Nanobody variants against an alphaproteobacterial peptide deformylase

A glutamate on a strand, with a phenylalanine on one side and a second glutamate on the other, marks this site on peptide deformylase from Alphaproteobacteria. The binder is a nanobody (VHH), numbered sequentially along its chain. All structures and outcomes here come from prediction, and none from measurement.

Target sequence: MTPLPLIYGPDPIFSQIALPVTSFDTDLATLTQRMIATLYQEQAVGLGANMVGSLQRIIVIDLQDNGNRTPQIFINPKITGKSAETQCFEEGSVCFPGISAEITRAKSLTLTYQDIRGQILTLEADGYLATVIQHELDYLDGVIFLDHLSTIKRKMLLRKTQKFQKQQGRA

Starting nanobody: QVQLVESGGGLVQPGGRLRLSCAASGFTFRYNKMQWYRQSPGTERELVAAITGVGNIPDYGDSVKGRFTISRDNAKTTVYLEMNSLKPEDTATYYCSARIDKENYWGRGTQVTVSS

Co-folded model of the target and the binder:
């Protein structure tokens, strides 16, 4: 499948709330496969549909452990439970290149979602997978990882990613 | 148990080059930021370079920008520091560090001496 172009931040799409998927059809299947292709092309581990310009509640994740490709598709995902215990990872985003920050998130979670056929499923996740899920769900809700930082740090990192993008010849 | 083993230090003339390696084990290398620090006698440890796990985003201390390059090989669980245009001021013990859950884990260090 042909990858989709990324939207680079700052951009208004990252403050907007994605809408539920209601039609489980060929267009949805095509979009998810193109998102997976984009994930691999950009060397990402997670991608929300808004990162490629679609305001739909769709996430694709592949941690690529041991170099293996096992893509997961989460449609209409919702976290229904989170641990009180937290963990911290260095987070970044292909939409905000050249920067990263330490972000604290729940250590484990319970996720409900639909597969490509619309069947409702439940997943319990912990560790890095839980962090990626929380990161990508935030994007669907118009929240980026930088929003977890102080105003000073967020503005500094936004300037840094804009400078990085300019040096790479991007808009 | 986190293990970090540095190698590649030594004695080099000013303007010379060295490549440091740090073999890592005991944690999920790919997900965690790796760092190089250095320390000269009577000084505090200073950050030289860092590289993120996912995304491979490097960052450098001001005194080494343009001369040093950090990289990582996730398949070999190894982080590298390419040091070019070395100066006597770069003389220090160089420490590999893994940043895991807001804590730094340290190797034993490798000595780099830049002297004519």
């Amino acid at each position: 499948m042909t990858p989709l172009p990324l939207i680079y931040g700052p951009d208004p799409i990252f403050s907007q709330i994605a809408l539920p998927v209601t039609s489980f059809d060929t267009d949805l299947a095509t979009l998810t496969q193109r998102m997976i292709a984009t994930l691999y092309q950009e060397q990402a581990v997670g991608l929300g549909a808004n990162m490629v310009g679609s305001l739909q509640r769709i996430i694709v994740i592949d941690l690529q452990d041991n170099g293996n490709r096992t893509p997961q598709i989460f449609i209409n995902p919702k976290i229904t439970g989170k641990s009180a215990e937290t963990q911290c990872f260095e987070e970044g985003s292909v939409c905000f290149p050249g920067i990263s920050a330490e972000i604290t998130r729940a250590k484990s979670l319970t996720l409900t979602y639909q597969d490509i056929r619309g069947q409702i499923l439940t997943l319990e996740a912990d560790g890095y997978l839980a962090t990626v899920i929380q990161h990508e769900l935030d994007y669907l809700d118009g929240v980026i990882f930088l929003d977890h930082l102080s105003t000073i740090k967020r503005k500094m990192l936004l300037r840094k990613t804009q400078k990085f993008q300019k040096q790479q010849g991007r808009a | 148990q986190v293990q970090l083993v540095e190698s590649g230090g030594g004695l080099v003339q000013p303007g010379g080059r060295l490549r440091l390696s740090c073999a890592a084990s005991g944690f999920t290398f790919r997900y965690n930021k790796m760092q190089w620090y250095r320390q000269s006698p009577g000084t505090e440890r200073e950050l030289v370079a860092a590289i993120t796990g996912v995304g491979n985003i490097p960052d450098y201390g001001d005194s080494v920008k343009g001369r040093f390059t950090i990289s990582r090989d996730n398949a070999k669980t190894t982080v590298y520091l390419e040091m070019n245009s070395l100066k006597p001021e770069d003389t220090a013990t160089y420490y590999c560090s893994a940043r895991i859950d807001k804590e730094n884990y340290w190797g034993r260090g490798t000595q780099v001496t830049v002297s004519s």

That glutamate is the target's Glu90, which forms a salt bridge with Lys33 in the binder's CDR1. Nearby, binder Arg30 and Tyr31 meet the target's loop from Leu63 to Asp65. In CDR2, Val54 rests against target Val45 and Tyr128, Ile57 lies on target Gly98 and Ile99, and Asp59 pairs with target Lys160. CDR3 faces target Cys88, Glu102 and Thr104. Mutations are always in the binder, and each variant is made from and compared with the reference, the best design so far, beginning with this one.

The R99V+K102P variant is predicted to leave the binder far less able to bind the target. In the reference, CDR3 Arg99 forms a salt bridge with target Glu102, while Lys102 rests on target Cys88 and hydrogen bonds to Thr104. The variant cannot be placed reliably on the target. Valine and proline remove both positive charges and proline restricts the backbone, so either mutation could be responsible.

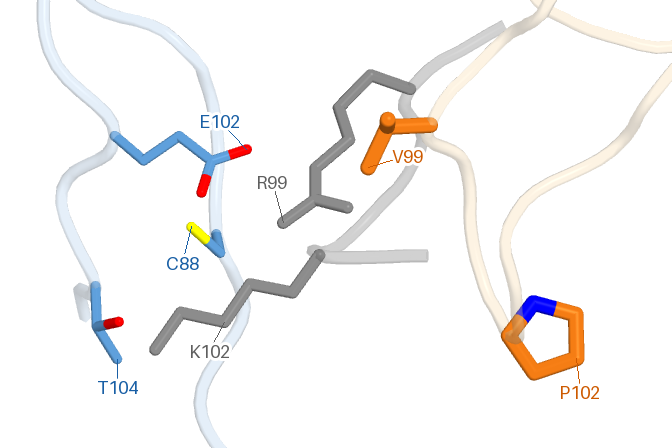
R99V+K102P is laid onto the earlier design's pose near Cys88, Glu102 and Thr104, with old side chains gray, new ones orange and target residues blue. Throughout, dashed lines are the polar contacts of just the one model drawn; the discussion ignores those that don't recur across predictions.

Versus the reference, Y31S+K33Y is expected to bind far worse. In CDR1, Tyr31 hydrogen bonds to target Asp65 and leans on Phe89 and Tyr128, and Lys33 pairs with Glu90. The variant has no dependable binding pose. Serine is probably too small to cover the aromatic rings, and tyrosine offers the glutamate no countercharge, but the two effects cannot be separated.

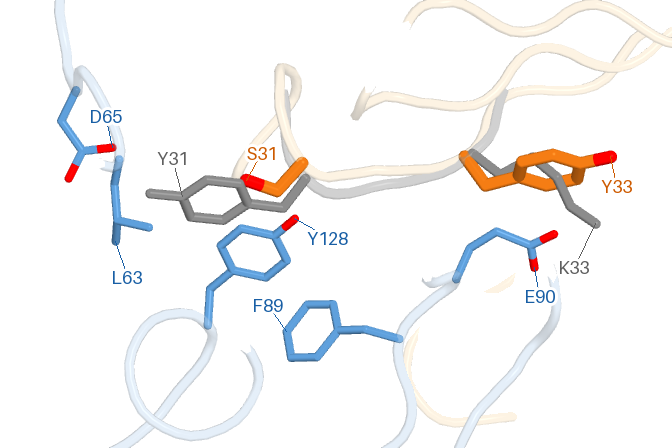
Y31S+K33Y is laid onto the earlier design's pose beside target Asp65, Phe89, Glu90 and Tyr128.

Taken on its own, D101Y appears to disfavor binding strongly in the model. Asp101 in CDR3 hydrogen bonds to the backbone of target Cys88, and with tyrosine there the prediction settles on no clear complex. A large, stiff ring may fit poorly at this strand edge.

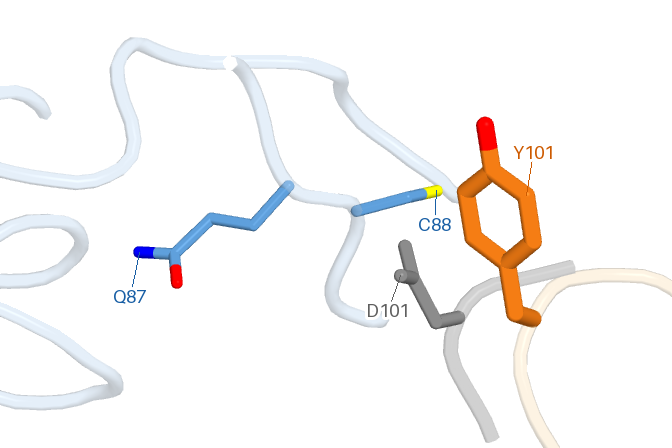
D101Y is shown with target Gln87 and Cys88.

The Y31K variant is computed to be much less able to bind. Lysine might seem a good partner for target Asp65, yet the variant's placement becomes uncertain. Tyr31 also covers target Phe89 and Tyr128, and a flexible, charged side chain is probably a poor substitute against those rings.

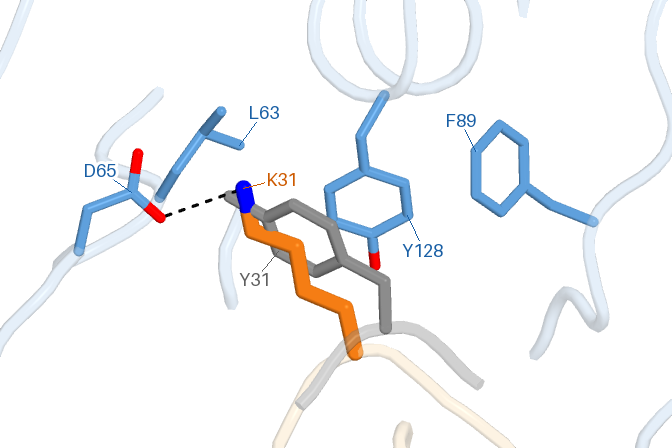
Y31K is shown among target Leu63, Asp65, Phe89 and Tyr128.

Against the reference, K33Y+K102M is predicted to bind far worse, with no trustworthy pose. It gives up the CDR1 lysine that pairs with target Glu90 and the CDR3 lysine that bonds to Thr104. Methionine keeps the length but lacks the donor group. Both variants containing K33Y fare badly, though neither tests it alone.

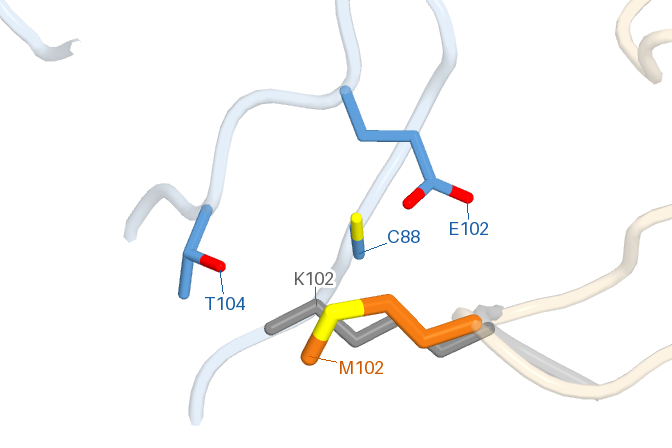
K102M is shown near target Cys88, Glu102 and Thr104.

Taken together, I57W+D101N appears to favor binding in the prediction, and it becomes the reference. Where CDR2 Ile57 reaches target Gly98 and Ile99, tryptophan also spreads over Val94, Pro97 and the helix residue Phe164, a nonpolar patch that suits a broad ring. Asn101 only grazes target Cys88, without the former hydrogen bond.

The surroundings shift as well. The backbones of binder Lys33 and Gly53 now hydrogen bond to target Glu90, the Lys33 salt bridge goes, and Val54 trades target Val45 and Tyr128 for Gly92. The tryptophan is the more obvious explanation for the gain, but it is not isolated.

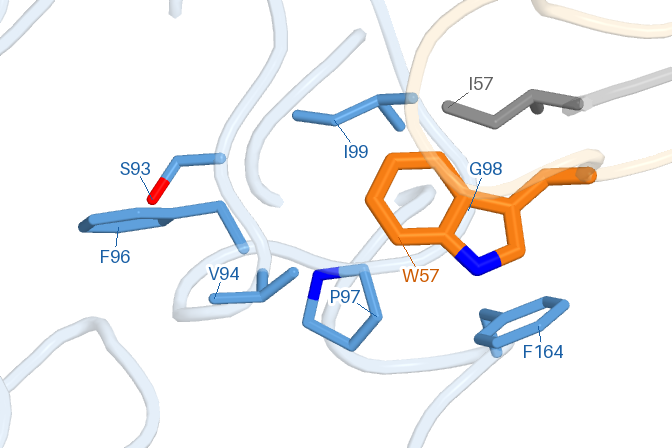
I57W is shown against target Val94, Pro97, Gly98, Ile99 and Phe164.

The P58T variant is predicted to leave the binder less able to bind. Neither residue at this CDR2 position keeps a lasting contact with the target. Even so, the two backbone hydrogen bonds to target Glu90 disappear, while the Lys33 salt bridge and other starting contacts return. Proline may hold the loop beside Trp57 in a useful shape.

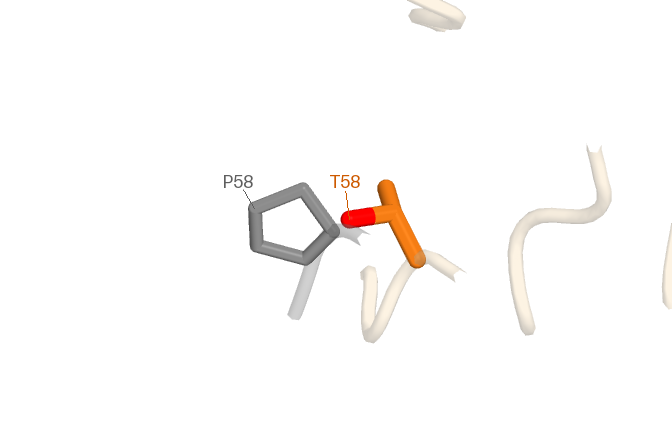
P58T is shown with no target residue close enough to draw.

Versus the reference, G53L+N56R is modelled as binding worse. In CDR2, Leu53 reaches target Tyr128 but gives up the backbone hydrogen bond that glycine makes to Glu90. Arg56 merely brushes target Glu42, Gln43 and Val94, much as asparagine brushes Gln43. Binder Lys33 reverts from backbone bond to salt bridge, and Trp57 loses target Ile99. The added bulk may displace the loop, outweighing the contacts gained.

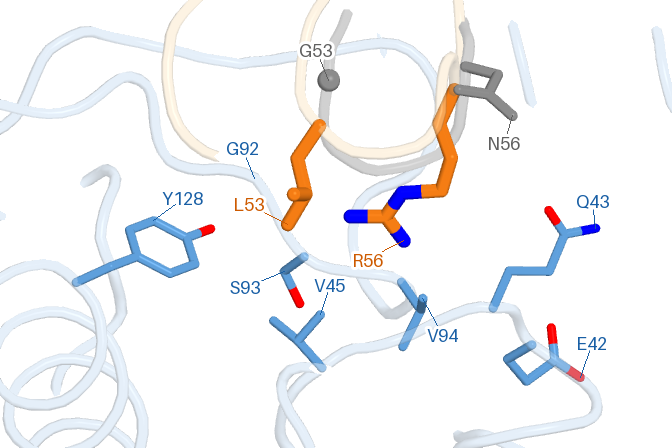
G53L+N56R is shown with target Glu42, Gln43, Val94 and Tyr128.

As a pair, Y31W+K33S appears to disfavor binding in the calculation. Trp31 stays on target Tyr128 and adds Leu63, but lacks the tyrosine's hydrogen bond to Asp65. Ser33 keeps the backbone bond to target Glu90 while losing the lysine's side-chain contact with it. An oversized ring or a shortened side chain could each account for the decline.

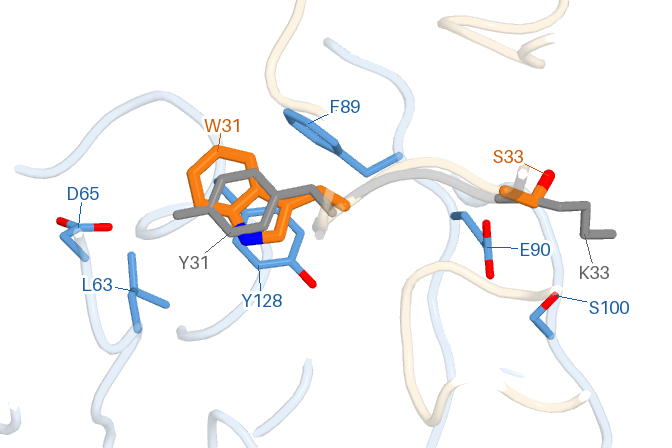
Y31W+K33S is shown near target Leu63, Asp65, Glu90 and Tyr128.

The G55W variant is predicted to be better able to bind, and it becomes the reference. Gly55 in CDR2 has no persistent target contact, whereas tryptophan lies along target Glu90, Glu91 and Gly92. A flat ring can cover backbone and the nonpolar stems of glutamates, so it plausibly fills unused space. The gain comes despite binder Arg30 losing a salt bridge to target Asp65 and Val54 leaving Gly92.

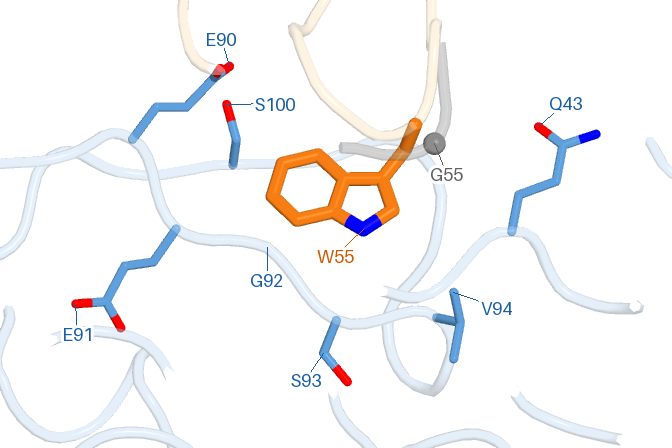
G55W is shown beside target Glu90, Glu91 and Gly92.

Compared with the reference, N101R+K102R is expected to bind better, and both mutations are carried forward. Binder Arg102 keeps the lysine's contacts with target Cys88 and Glu102, including the bond from its own backbone, and adds hydrogen bonds to the Glu102 backbone and to Thr104. Arginine's several donors suit such a polar strand edge. Arg101 only skims Cys88 and Glu102, though its charge may help near the glutamate, so the credit is shared. Binder Lys33 loses its side-chain contact with Glu90.

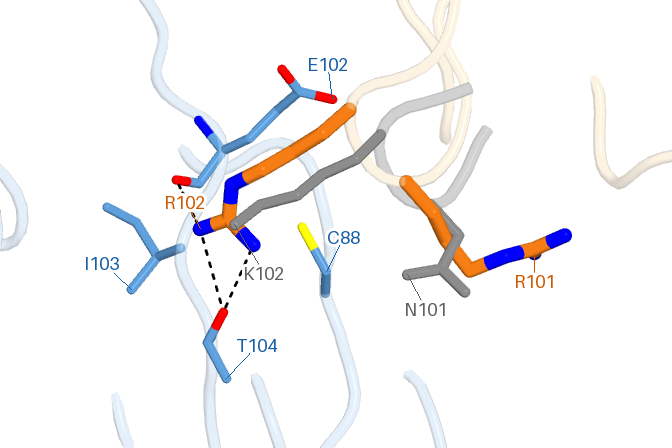
N101R+K102R is shown near target Cys88, Glu102 and Thr104.

Taken together, W55G+W57I appears to disfavor binding strongly in the model. Restoring the two starting CDR2 residues removes the rings that cover target Glu90 to Gly92 and the patch from Val94 to Phe164, and no reliable pose remains. The CDR3 arginines seem unable to make up for losing both.

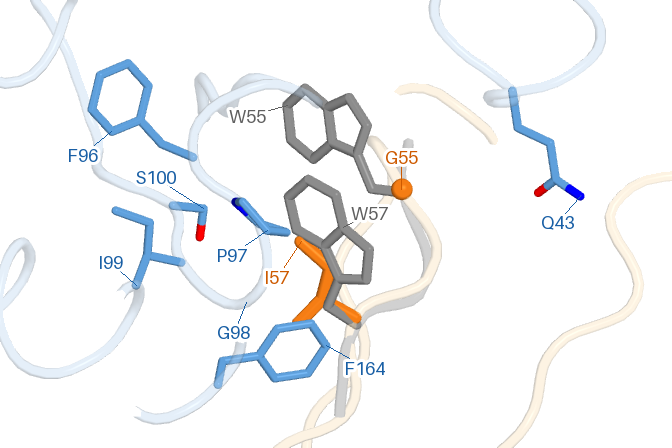
W55G+W57I is shown with target Pro97, Gly98, Ile99 and Phe164.

The N32D+R99H variant is computed to leave the binder far less able to bind. In CDR3, His99 hydrogen bonds to target Glu102 but loses the arginine's salt bridge and close packing. In CDR1, Asp32 sits at the fringe of target Glu90, as asparagine does, but brings a negative charge. Both mutations plausibly worsen the charge match with an acidic surface.

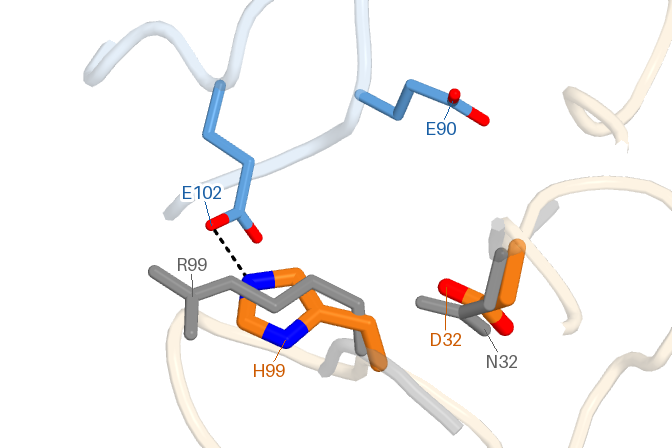
N32D+R99H is shown with target Glu90 and Glu102.

Versus the reference, Y31L is predicted to bind about equally well, and it is not carried forward. Leucine gives up the hydrogen bond to target Asp65 but nestles against Phe89 and Tyr128, while binder Val54 slips off Tyr128. Set beside the lysine result, this suggests that position 31 mainly needs nonpolar surface and that the hydrogen bond is replaceable.

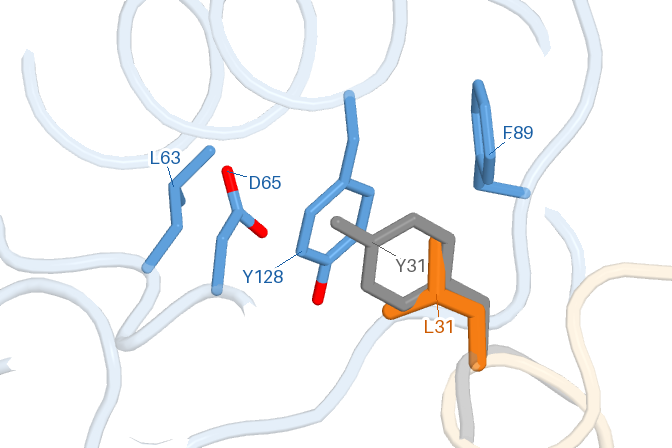
Y31L is shown among target Leu63, Asp65, Phe89 and Tyr128.

In combination, N32F+G53A appears to disfavor binding in the prediction. Phe32 gains a contact with target Phe89, and Ala53 keeps the backbone bond to Glu90. However, binder Trp55 leaves target Glu90 and Glu91 and hydrogen bonds to the backbone of Glu42 and Gln43, and Val54 loses Tyr128. Either added side chain may nudge CDR2 out of place.

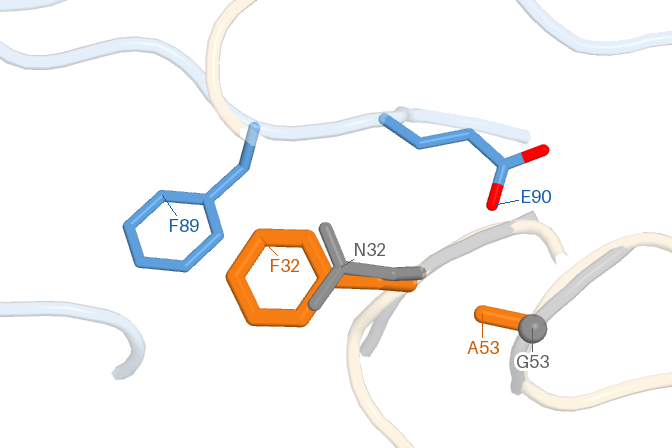
N32F+G53A is shown beside target Phe89 and Glu90.

The T52F variant is predicted to be far less able to bind. Thr52 in CDR2 lightly touches target Glu90 and Ser100, while phenylalanine presses against Gly98, Ile99 and Ser100 with no other contact reported lost. The contacts do not explain the drop, although crowding is possible where binder Trp57 already covers Gly98 and Ile99.

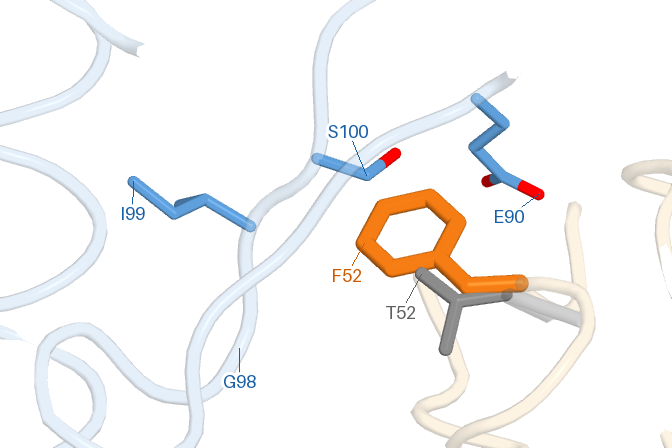
T52F is shown near target Glu90, Gly98, Ile99 and Ser100.

Against the reference, R30N+N32R is expected to bind far worse. In CDR1, the shorter Asn30 loses the arginine's hydrogen bond to the backbone of target Leu63 and finds no regular partner. Arg32 bonds to the backbone of target Cys88 and rests on Phe89, and binder Lys33 and Thr52 close on Glu90. These gains do not compensate, perhaps because Arg30 anchors the loop or because position 32 tolerates replacement poorly.

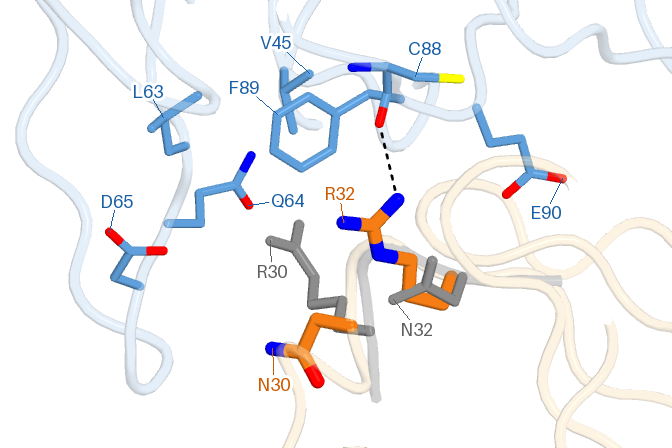
R30N+N32R is shown with target Leu63, Cys88, Phe89 and Glu90.

Taken as a pair, V54P+R102E appears to disfavor binding in the model. Pro54 in CDR2 keeps target Val45 but loses Tyr128. The binder's new Glu102 retains the packing and the bond from its own backbone, but loses the arginine's hydrogen bonds to target Thr104 and the target Glu102 backbone. It also sets a negative charge beside that glutamate. Repulsion and reduced nonpolar contact may both contribute.

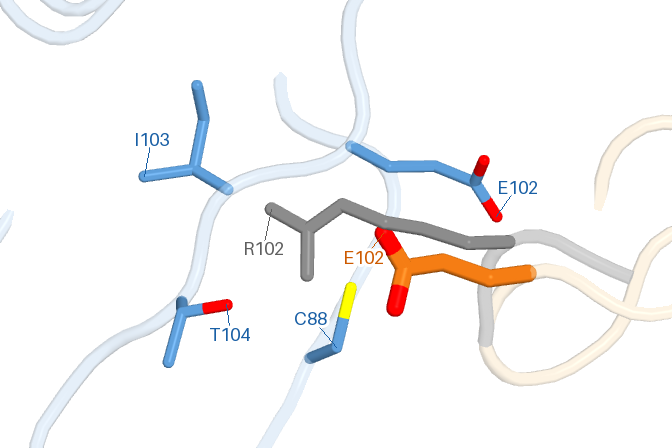
R102E is shown near target Cys88, Glu102 and Thr104.

The best design overall carries G55W+I57W+D101R+K102R relative to the start, with position 101 reached by way of asparagine. It is predicted to bind far better than the starting nanobody, and its interface is modelled with confidence. One like-charge approach remains, between framework Lys65 and target Lys163, and no variant tests it.

Final nanobody: QVQLVESGGGLVQPGGRLRLSCAASGFTFRYNKMQWYRQSPGTERELVAAITGVWNWPDYGDSVKGRFTISRDNAKTTVYLEMNSLKPEDTATYYCSARIRRENYWGRGTQVTVSS

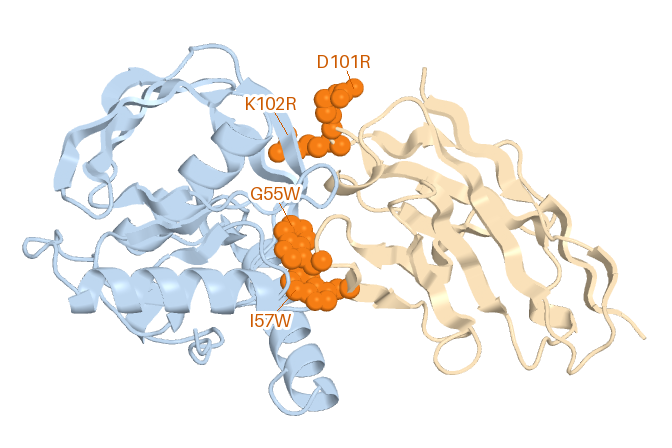
The whole final complex is shown with the target pale blue, the binder pale orange and the side chains that differ from the start as orange spheres.

For this target, the predictions favor broad aromatic side chains at two CDR2 positions: Trp55 along target Glu90 to Gly92, and Trp57 over Val94, Pro97, Gly98, Ile99 and Phe164. They favor a compact loop around these, with Thr52, Gly53 and Pro58 retained and Val54 against target Val45 and Tyr128. In the best design, target Glu90 is held by the backbones of binder Lys33 and Gly53, and binder Asp59 pairs with target Lys160. Position 31 does well with tyrosine or leucine against target Tyr128, and Arg30 reaches the Leu63 backbone. In CDR3, the predictions favor positive hydrogen-bond donors, with Arg99 pairing with target Glu102 and Arg102 bonding along the strand to Thr104, accompanied by Arg101.

They disfavor lysine at binder position 31, phenylalanine at 52, threonine at 58 and tyrosine at 101, each tested alone. On the weaker evidence of paired mutations, they also disfavor replacing binder Arg30, Asn32, Lys33, Gly53 or Arg99, and placing acidic side chains near target Glu90 or Glu102. Extra contact is favored where it seems to fill open space and leave the neighboring loops in position.